# Designing a minibinder against a WYL domain-containing protein

This site poses a mixed chemical problem: an exposed strand edge offers backbone hydrogen bonds, while the surface around it sets hydrophobic side chains close to arginines. The target is a WYL domain-containing protein from Ectothiorhodospiraceae, possibly just one domain of it, and the binder has 91 residues. All structures and outcomes here are computed predictions, unverified by experiment.

Target sequence: MLHRACVQRRAIPIEYVSKRRTAAIWFSPHTLVRDVARIHFRGYGSWSDNQPGYYVDLVPSRIYRVLGNSDHSRYVGPDADKEWNERVTLTFQLNPKLPENIRKTLCLEHEENRNRTVFDTLVIPDVRRALRRYVERSLQYRFFSGSLYHIWIPDNPPDP

Starting binder: SPPSAFKDPDDGEKFLRRLAKNKTGGVLAVPVADLAAAIDNPFFLQALARMFASASDDDDDDDDDDGRKRTILAELLYIIRLLRQMSRRDE

A model of the two together, with the target as the first chain:
Amino acid sequence: MLHRACVQRRAIPIEYVSKRRTAAIWFSPHTLVRDVARIHFRGYGSWSDNQPGYYVDLVPSRIYRVLGNSDHSRYVGPDADKEWNERVTLTFQLNPKLPENIRKTLCLEHEENRNRTVFDTLVIPDVRRALRRYVERSLQYRFFSGSLYHIWIPDNPPDP
Amino acid sequence: SPPSAFKDPDDGEKFLRRLAKNKTGGVLAVPVADLAAAIDNPFFLQALARMFASASDDDDDDDDDDGRKRTILAELLYIIRLLRQMSRRDE
Repeated sequence: MLHRACVQRRAIPIEYVSKRRTAAIWFSPHTLVRDVARIHFRGYGSWSDNQPGYYVDLVPSRIYRVLGNSDHSRYVGPDADKEWNERVTLTFQLNPKLPENIRKTLCLEHEENRNRTVFDTLVIPDVRRALRRYVERSLQYRFFSGSLYHIWIPDNPPDP
Repeated sequence: SPPSAFKDPDDGEKFLRRLAKNKTGGVLAVPVADLAAAIDNPFFLQALARMFASASDDDDDDDDDDGRKRTILAELLYIIRLLRQMSRRDE
């Protein structure tokens, strides 16, 4: 029995500093997420034995300290993380206001991805709902020669 | 192969290529199980640090590039320390 397997399925008591307050949390991490801006530690957070916990994306540098030993019995894994387990298709339109030289550059980059792109449309299937905002943020803006351009505009989801 | 079996830099690079399959729109997601299995392996840690520090695409050359890389690496170190504490304090 490897103690690394035990680490995978444990909740750890932490003191977490948010903008509103400092709180003690029993945190059950399941995934490390790197987006364009920073790293998040996704897992189940339990703030009180009297209230249900929920899944959160914590910023690791805001974990002020560890309050005690980890606990297998308090662990809540990713199977109940609905936003993690649900998948969505994201669609984007190329910004029609882009300068022509930038549009030509982007079109050349996307010629090989014809399976996902039909001219000015980018389609990304099977995105975890929990990651949607990070994916949208990573695609919306890009620097060209020191200026920030709005590249891919997310579509509104179609009505059911 | 499991990350704990890494013996050289090529093993770390192969692991990076497998993690890149989980990349979606510039977003990387690494299960804690993979981290915990290899948290003490220097080739895995080196590969992970390189992958996370370089995940920014074309904005690596911008004015805040050094600050962003330092922030990412510092946050990764907090995660590694947390996972190591979880593995050692139970006994």

Initially, the binder's Leu28, Val30 and Val32 pair through their backbones with the target's Arg34, Leu32 and His30. The binder's fourth helix lies across target Ile39, Phe41 and Pro60. Mutations are always in the binder, and each mutant is compared with the working design, the best one so far.

## Ala29→Glu + Glu75→Pro

Ala29 grazes target Thr31, Leu32, Trp84 and Leu131, while Glu75 rests on target Ile39 and Pro60. Applied to the starting design, the pair is predicted to be binding-neutral and is set aside. Glu29 forms a salt bridge with target Arg128, Pro75 touches target Ser61, and the pose shifts. The bridge may offset the cost of proline in a helix.

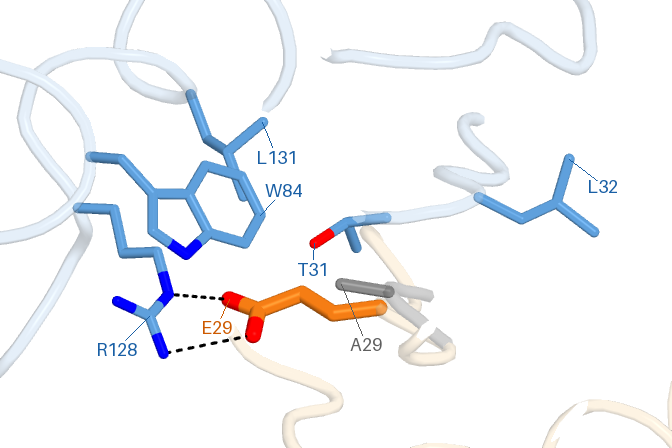
Ala29→Glu near target Trp84, Arg128 and Leu131, with the old side chain gray, the new one orange and target residues blue. These views use one predicted model apiece and draw its polar contacts as dashes; the discussion ignores those that don't recur across predictions.

## Gly25→Glu

Gly25, in a loop, makes a backbone hydrogen bond to target Ser138. Carrying glutamate, the binder has a stronger modelled interaction and becomes the working design. Glu25 keeps that bond, forms a salt bridge with target Arg116 and lies against Ile124 and Val135. The likely benefit is a side chain that reaches both charged and nonpolar neighbors.

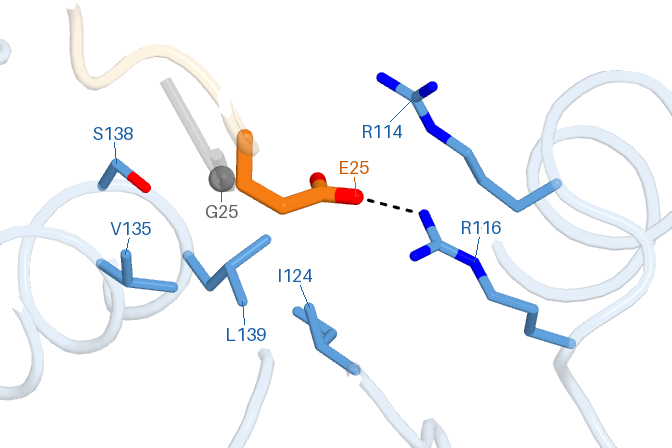
Gly25→Glu near target Arg116, Ile124, Val135 and Ser138.

## Val27→Ile + Glu75→Asp + Arg89→Asp

Val27 sits on target Leu131, Tyr134 and Val135, Glu75 now only brushes target Ile39, and Arg89 has no stable partner. The mutations are predicted to give a better binder, and all are kept. Ile27 additionally reaches target Asp35, Asp75 touches target Pro60, and Asp89 hydrogen-bonds to target Ser70. Fuller packing and new polar contacts could both contribute.

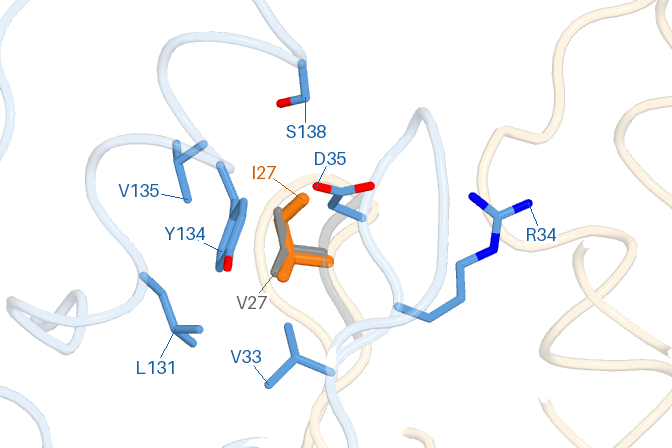
Val27→Ile near target Asp35, Leu131, Tyr134 and Val135.

## Ile79→Ala + Met86→Ile

In the fourth helix, Ile79 contacts target Leu32, Phe41 and Pro60, and Met86 contacts target Arg10, Ile12, Pro29 and Ser70. The pair favors binding in the model and joins the working design. Ala79 retains the same partners, Ile86 meets target Gln8, Arg10 and Ile12, and binder Asp75 gains a hydrogen bond to the target Ile39 backbone. The helix may seat better, though neither mutation is isolated.

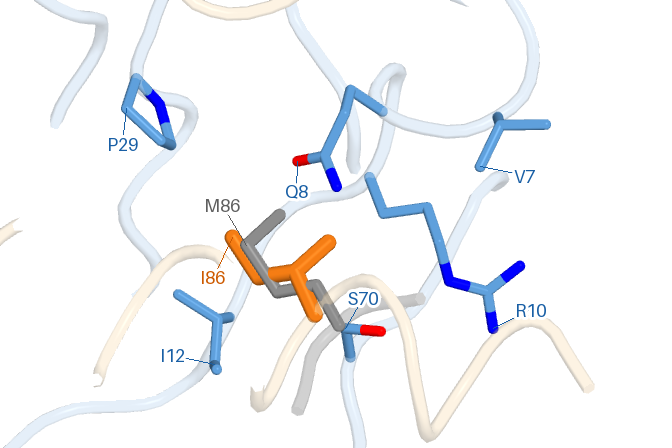
Met86→Ile near target Gln8, Arg10, Ile12 and Pro29.

## Asn22→Asp + Ile72→Arg

Asn22 has no lasting target contact, and Ile72 leans on target Ala37, Arg38 and Ile39. The mutant's computed interaction is stronger, so both mutations carry forward. Asp22 forms salt bridges with target Arg87 and Arg128. Arg72 keeps the old packing, reaches target Arg34 and hydrogen-bonds to the Val36 backbone. Together these gains appear to outweigh binder Glu25 losing target Ile124, Val135 and Ser138.

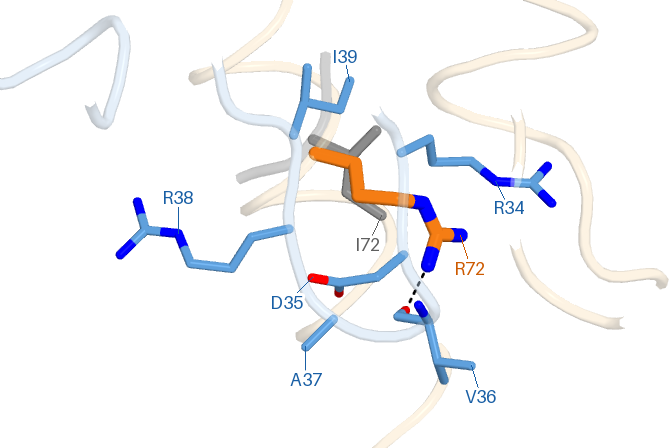
Ile72→Arg beside target Arg34, Val36, Ala37, Arg38 and Ile39.

## Val30→Tyr + Ala36→Gly

Val30 pairs with the backbone of target Leu32, and Ala36 touches target Gln8. The pair is predicted to leave a poorer binder and is dropped. Tyr30 preserves the strand pairing, but Gly36 scarcely reaches Gln8, which binder Ala33 also loses. Glycine may loosen the second helix, although tyrosine could share the blame.

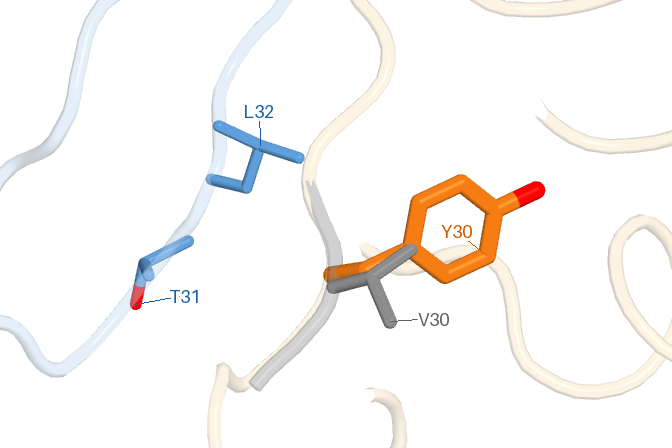
Val30→Tyr beside target Thr31 and Leu32.

## Val32→Thr

Val32 contacts target Pro29, His30, Thr31 and Phe41. Threonine is binding-neutral in the model, so valine stays. Thr32 keeps these contacts and adds hydrogen bonds to the backbone of target Pro29 and His30. The shapes are similar, and the new bonds may merely repay the cost of taking a hydroxyl out of water.

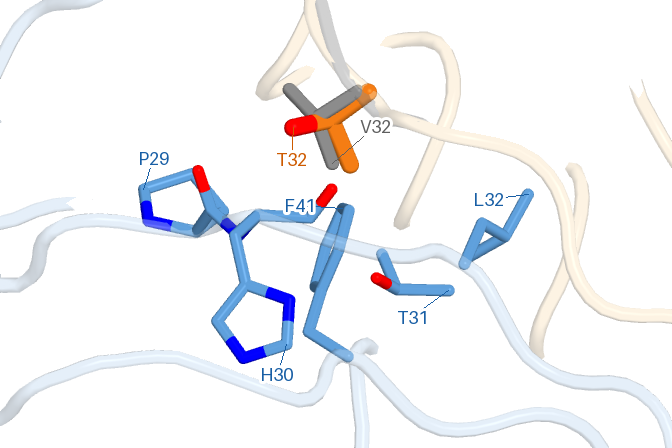
Val32→Thr near target Pro29, His30, Thr31 and Phe41.

## Pro9→Leu + Phe52→Gln + Ile86→Glu

Pro9 has no regular partner, Phe52 lies on target Leu32, Arg34 and Ile39, and Ile86 now touches target Gln8. The predicted interaction is far weaker, and the mutant is discarded. Neither Leu9 nor Gln52 holds a target contact, Glu86 meets target Val7, Ile12 and Ser70, and the pose shifts. Lost aromatic packing and a charge beside hydrophobic residues are both plausible causes.

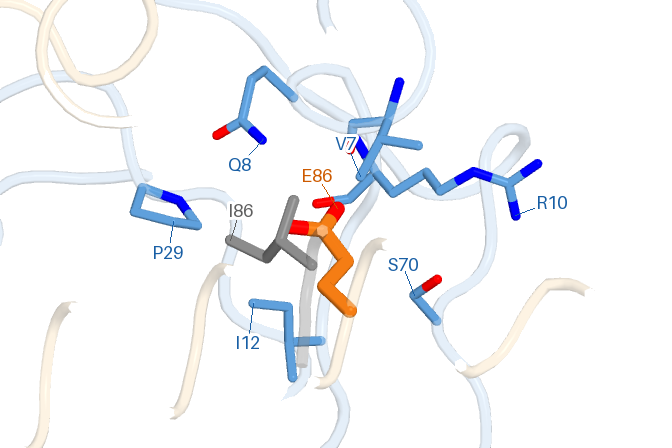
Ile86→Glu near target Val7, Gln8, Ile12 and Ser70.

## Asp59→Ala

Asp59 belongs to an acidic loop and makes no persistent target contact. Alanine is predicted to leave binding unchanged and is not adopted. It finds no partner either, suggesting that this position contributes little.

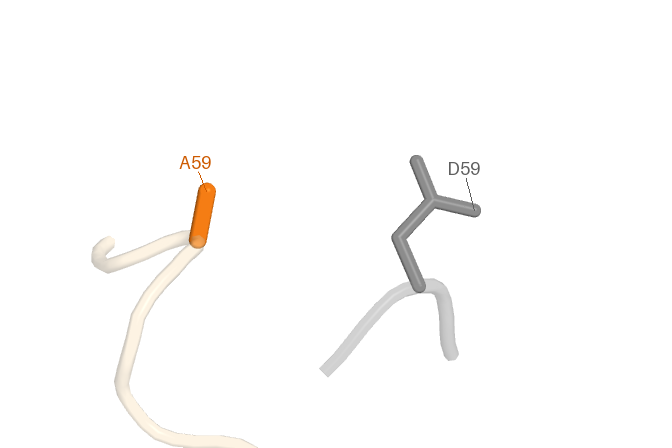
Asp59→Ala, with the old binder laid onto the new pose and no target residue close enough to draw.

## Val30→Tyr + Val32→Thr + Phe52→Gln

Val30 and Val32 pair with the target strand, and Phe52 covers target Leu32, Arg34 and Ile39. The combination strongly disfavors predicted binding and is rejected. Tyr30 adds packing on target Leu32 and Arg34, and Thr32 repeats its hydrogen bonds, but Gln52 disengages. Since Thr32 alone is neutral, suspicion falls on Gln52 and possibly Tyr30.

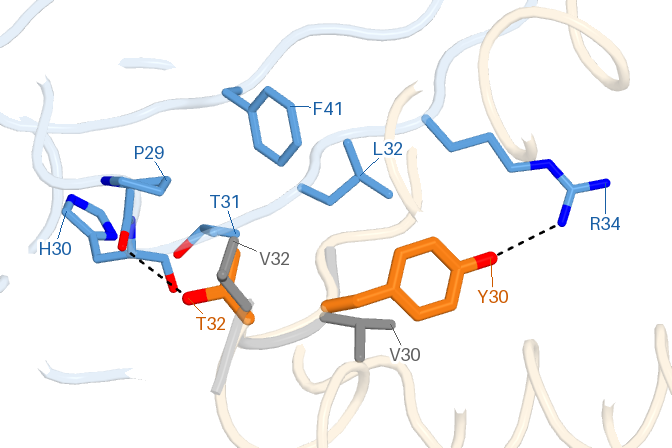
Val30→Tyr and Val32→Thr along target Pro29, His30, Leu32 and Arg34.

## Leu28→Lys

Leu28 lies against target Arg34 and pairs with its backbone. With lysine, the modelled interaction matches that of the working design, which stays as it is. Lys28 keeps both contacts despite the like charge, so the backbone probably matters more here than the side chain.

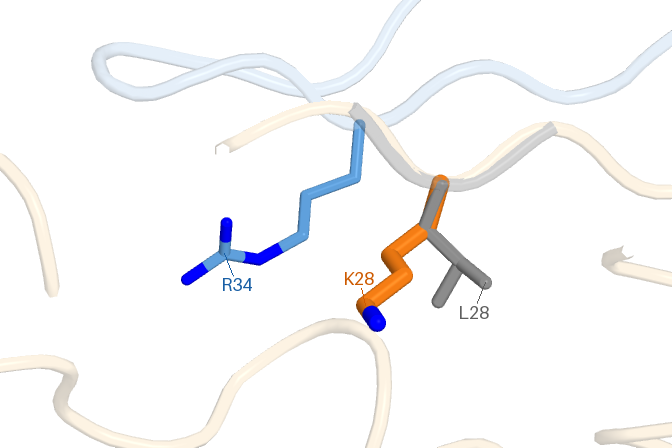
Leu28→Lys beside target Arg34.

## Val32→Thr + Ala74→Arg

Val32 sits by target His30 and Phe41, while Ala74 has no consistent partner. Predicted binding is essentially unchanged, and neither mutation is retained. Thr32 again bonds to the target backbone, and Arg74 reaches target Ser61. That contact seems to add little, or is offset by small losses at target Gln8 and Val135.

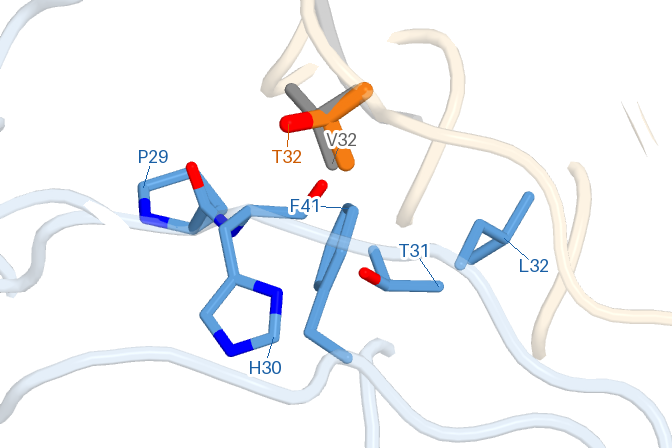
Val32→Thr near target Pro29, His30, Leu32 and Phe41.

## Ile27→Glu + Phe52→Gln

Ile27 touches target Asp35 and Val135, and Phe52 rests on target Leu32, Arg34 and Ile39. The pair sharply disfavors binding in the model and is dropped. Both new residues lose their hold on the target, the pose shifts, and binder Asp22 loses target Arg128. Removing hydrophobic packing is the likely cause, and Glu27 may also be repelled by target Asp35.

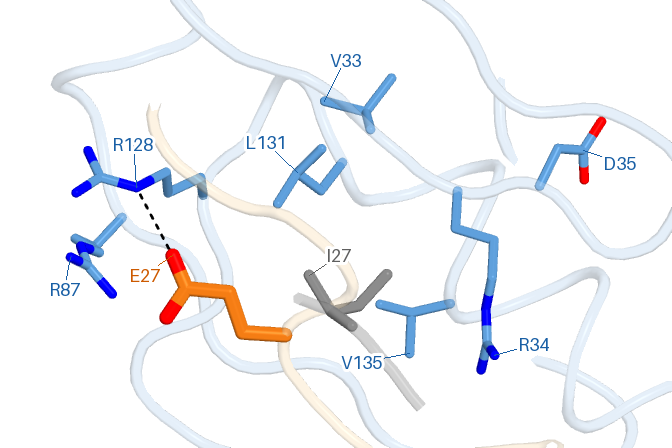
Ile27→Glu near target Asp35, Arg128, Leu131 and Val135.

## Thr71→Ile + Asp75→Ile + Ile86→Val

Thr71 touches target Arg38. Asp75 now forms a salt bridge with that arginine and bonds to the target Ile39 backbone, while Ile86 contacts target Gln8. The computed interaction is much weaker, and the mutant is discarded. Ile71 disengages, Ile75 offers only packing on target Ile39 and Pro60, and Val86 meets target Arg10 and Ile12 in a shifted pose. Losing Asp75's polar bonds is one plausible cause.

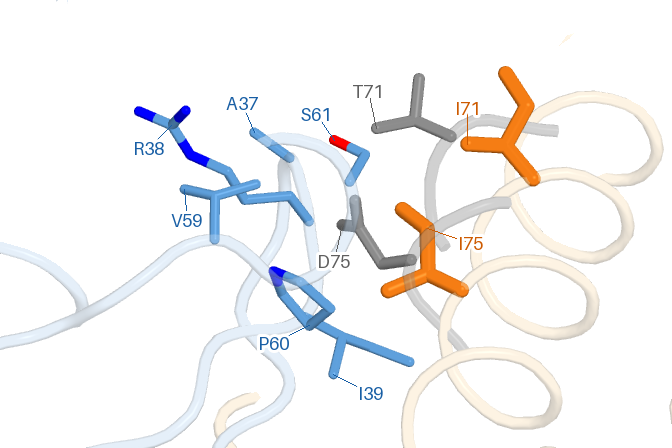
Thr71→Ile and Asp75→Ile near target Arg38, Ile39 and Pro60.

## Ile86→Arg

Ile86 lies against target Gln8. Arginine is predicted to make a far poorer binder and is rejected. Arg86 hydrogen-bonds to the backbone of target Gln8 and Arg10, yet binder Met51 loses target Arg34 and binder Phe52 loses target Leu32. A long cation beside target Arg9 and Arg10 may strain the wider interface more than its bonds repay.

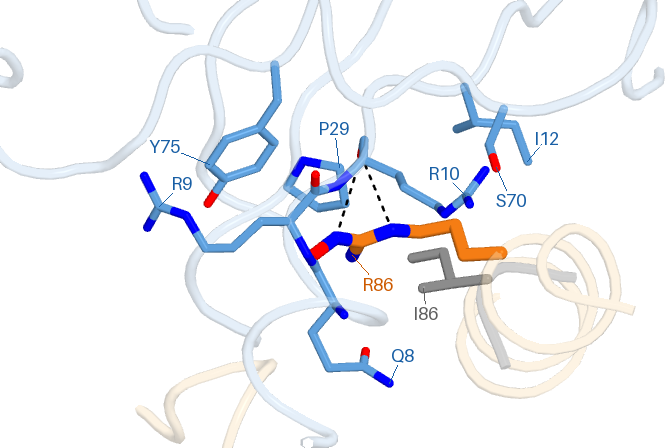
Ile86→Arg near target Gln8, Arg9, Arg10 and Ile12.

## Ala37→Lys

The binder's Ala37 only skims target Gln8. Lysine is predicted to be binding-neutral and is not kept. Lys37 settles against Gln8 as binder Ala33 loses it, which looks like an even exchange.

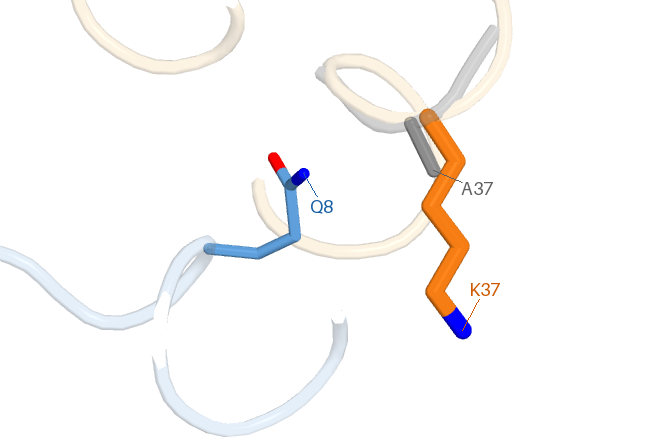
Ala37→Lys beside target Gln8.

## Gln85→Tyr

Gln85 rests on target Val66. With tyrosine, the modelled interaction is about as strong, so glutamine remains. Tyr85 adds packing on target Ile12 and hydrogen bonds to the backbone of Gly68 and Ser70, while binder Asp89 no longer lies against Ser70. The contacts do not clearly explain the lack of gain.

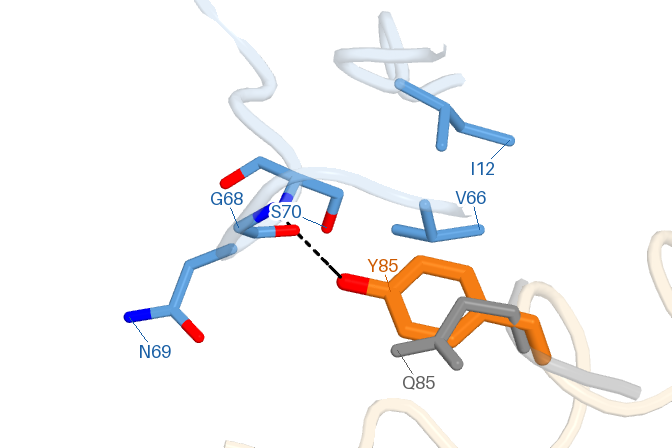
Gln85→Tyr near target Ile12, Val66, Gly68 and Ser70.

## Phe52→Trp + Asp75→Gln

Phe52 covers target Leu32, Arg34 and Ile39, and Asp75 engages target Arg38 and Ile39. The pair is predicted to give a poorer binder and is set aside. Trp52 keeps the packing and reaches target Val33, while Gln75 keeps the Ile39 backbone bond but loses the salt bridge. Binder Arg68, Thr71 and Arg72 also shed contacts. The missing charge or the bulkier ring could be responsible.

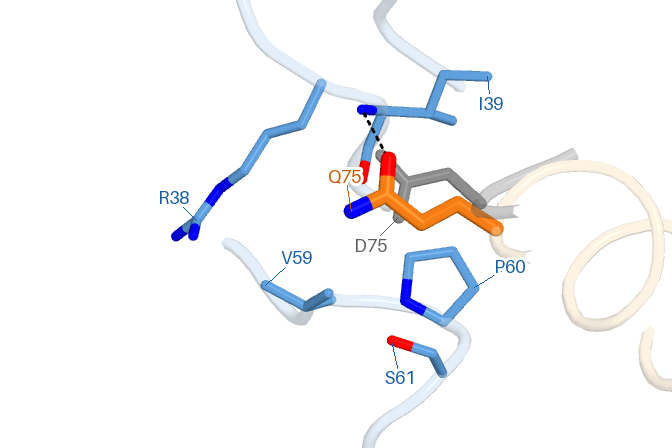
Asp75→Gln near target Arg38, Ile39, Val59 and Pro60.

## The resulting design

The best design carries Asn22→Asp + Gly25→Glu + Val27→Ile + Ile72→Arg + Glu75→Asp + Ile79→Ala + Met86→Ile + Arg89→Asp. It is predicted to bind far better than the starting binder, with a confidently modelled interface.

Final sequence: SPPSAFKDPDDGEKFLRRLAKDKTEGILAVPVADLAAAIDNPFFLQALARMFASASDDDDDDDDDDGRKRTRLADLLYAIRLLRQISRDDE

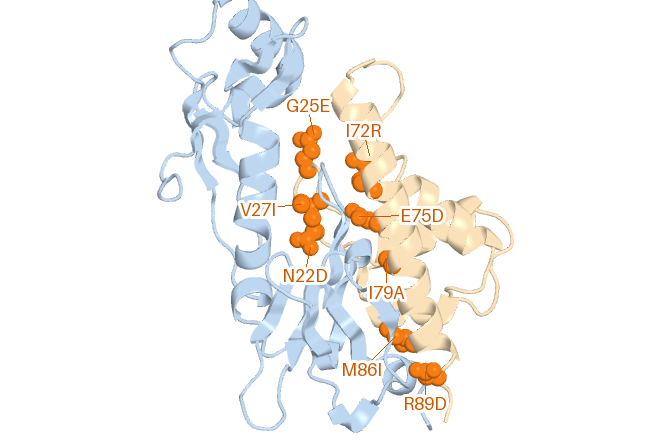
The final complex, with the target pale blue, the binder pale orange and side chains that differ from the start as orange spheres.

## What this target wants from a binder

The predictions favor backbone pairing from binder positions 28, 30 and 32 to the target strand, flanked by hydrophobic packing. Binder Phe52 covers target Leu32 and Ile39, Ile27 meets target Val135, and Ala79, Leu82 and Leu83 surround target Phe41. Position 86 appears to suit an uncharged side chain such as isoleucine.

Around this core, the model favors well-placed polar groups: binder Asp22 by target Arg87 and Arg128, Asp75 by target Arg38, Asp89 by target Ser70, and Arg72 reaching the target Val36 backbone. Each arrived with other mutations, so its individual worth is uncertain. Glu25 improves predicted binding on its own, although its contacts do not persist in the final model.

The clearest thing to avoid is arginine at binder position 86. Every mutant with Gln52 also has much weaker predicted binding, and those with Tyr30 or without the acquired Asp75 fall behind, though always in combination. The substitutions tried at binder positions 28, 32, 37, 59, 74 and 85 are tolerated without predicted gain, so extra contacts alone are a poor guide to a better design.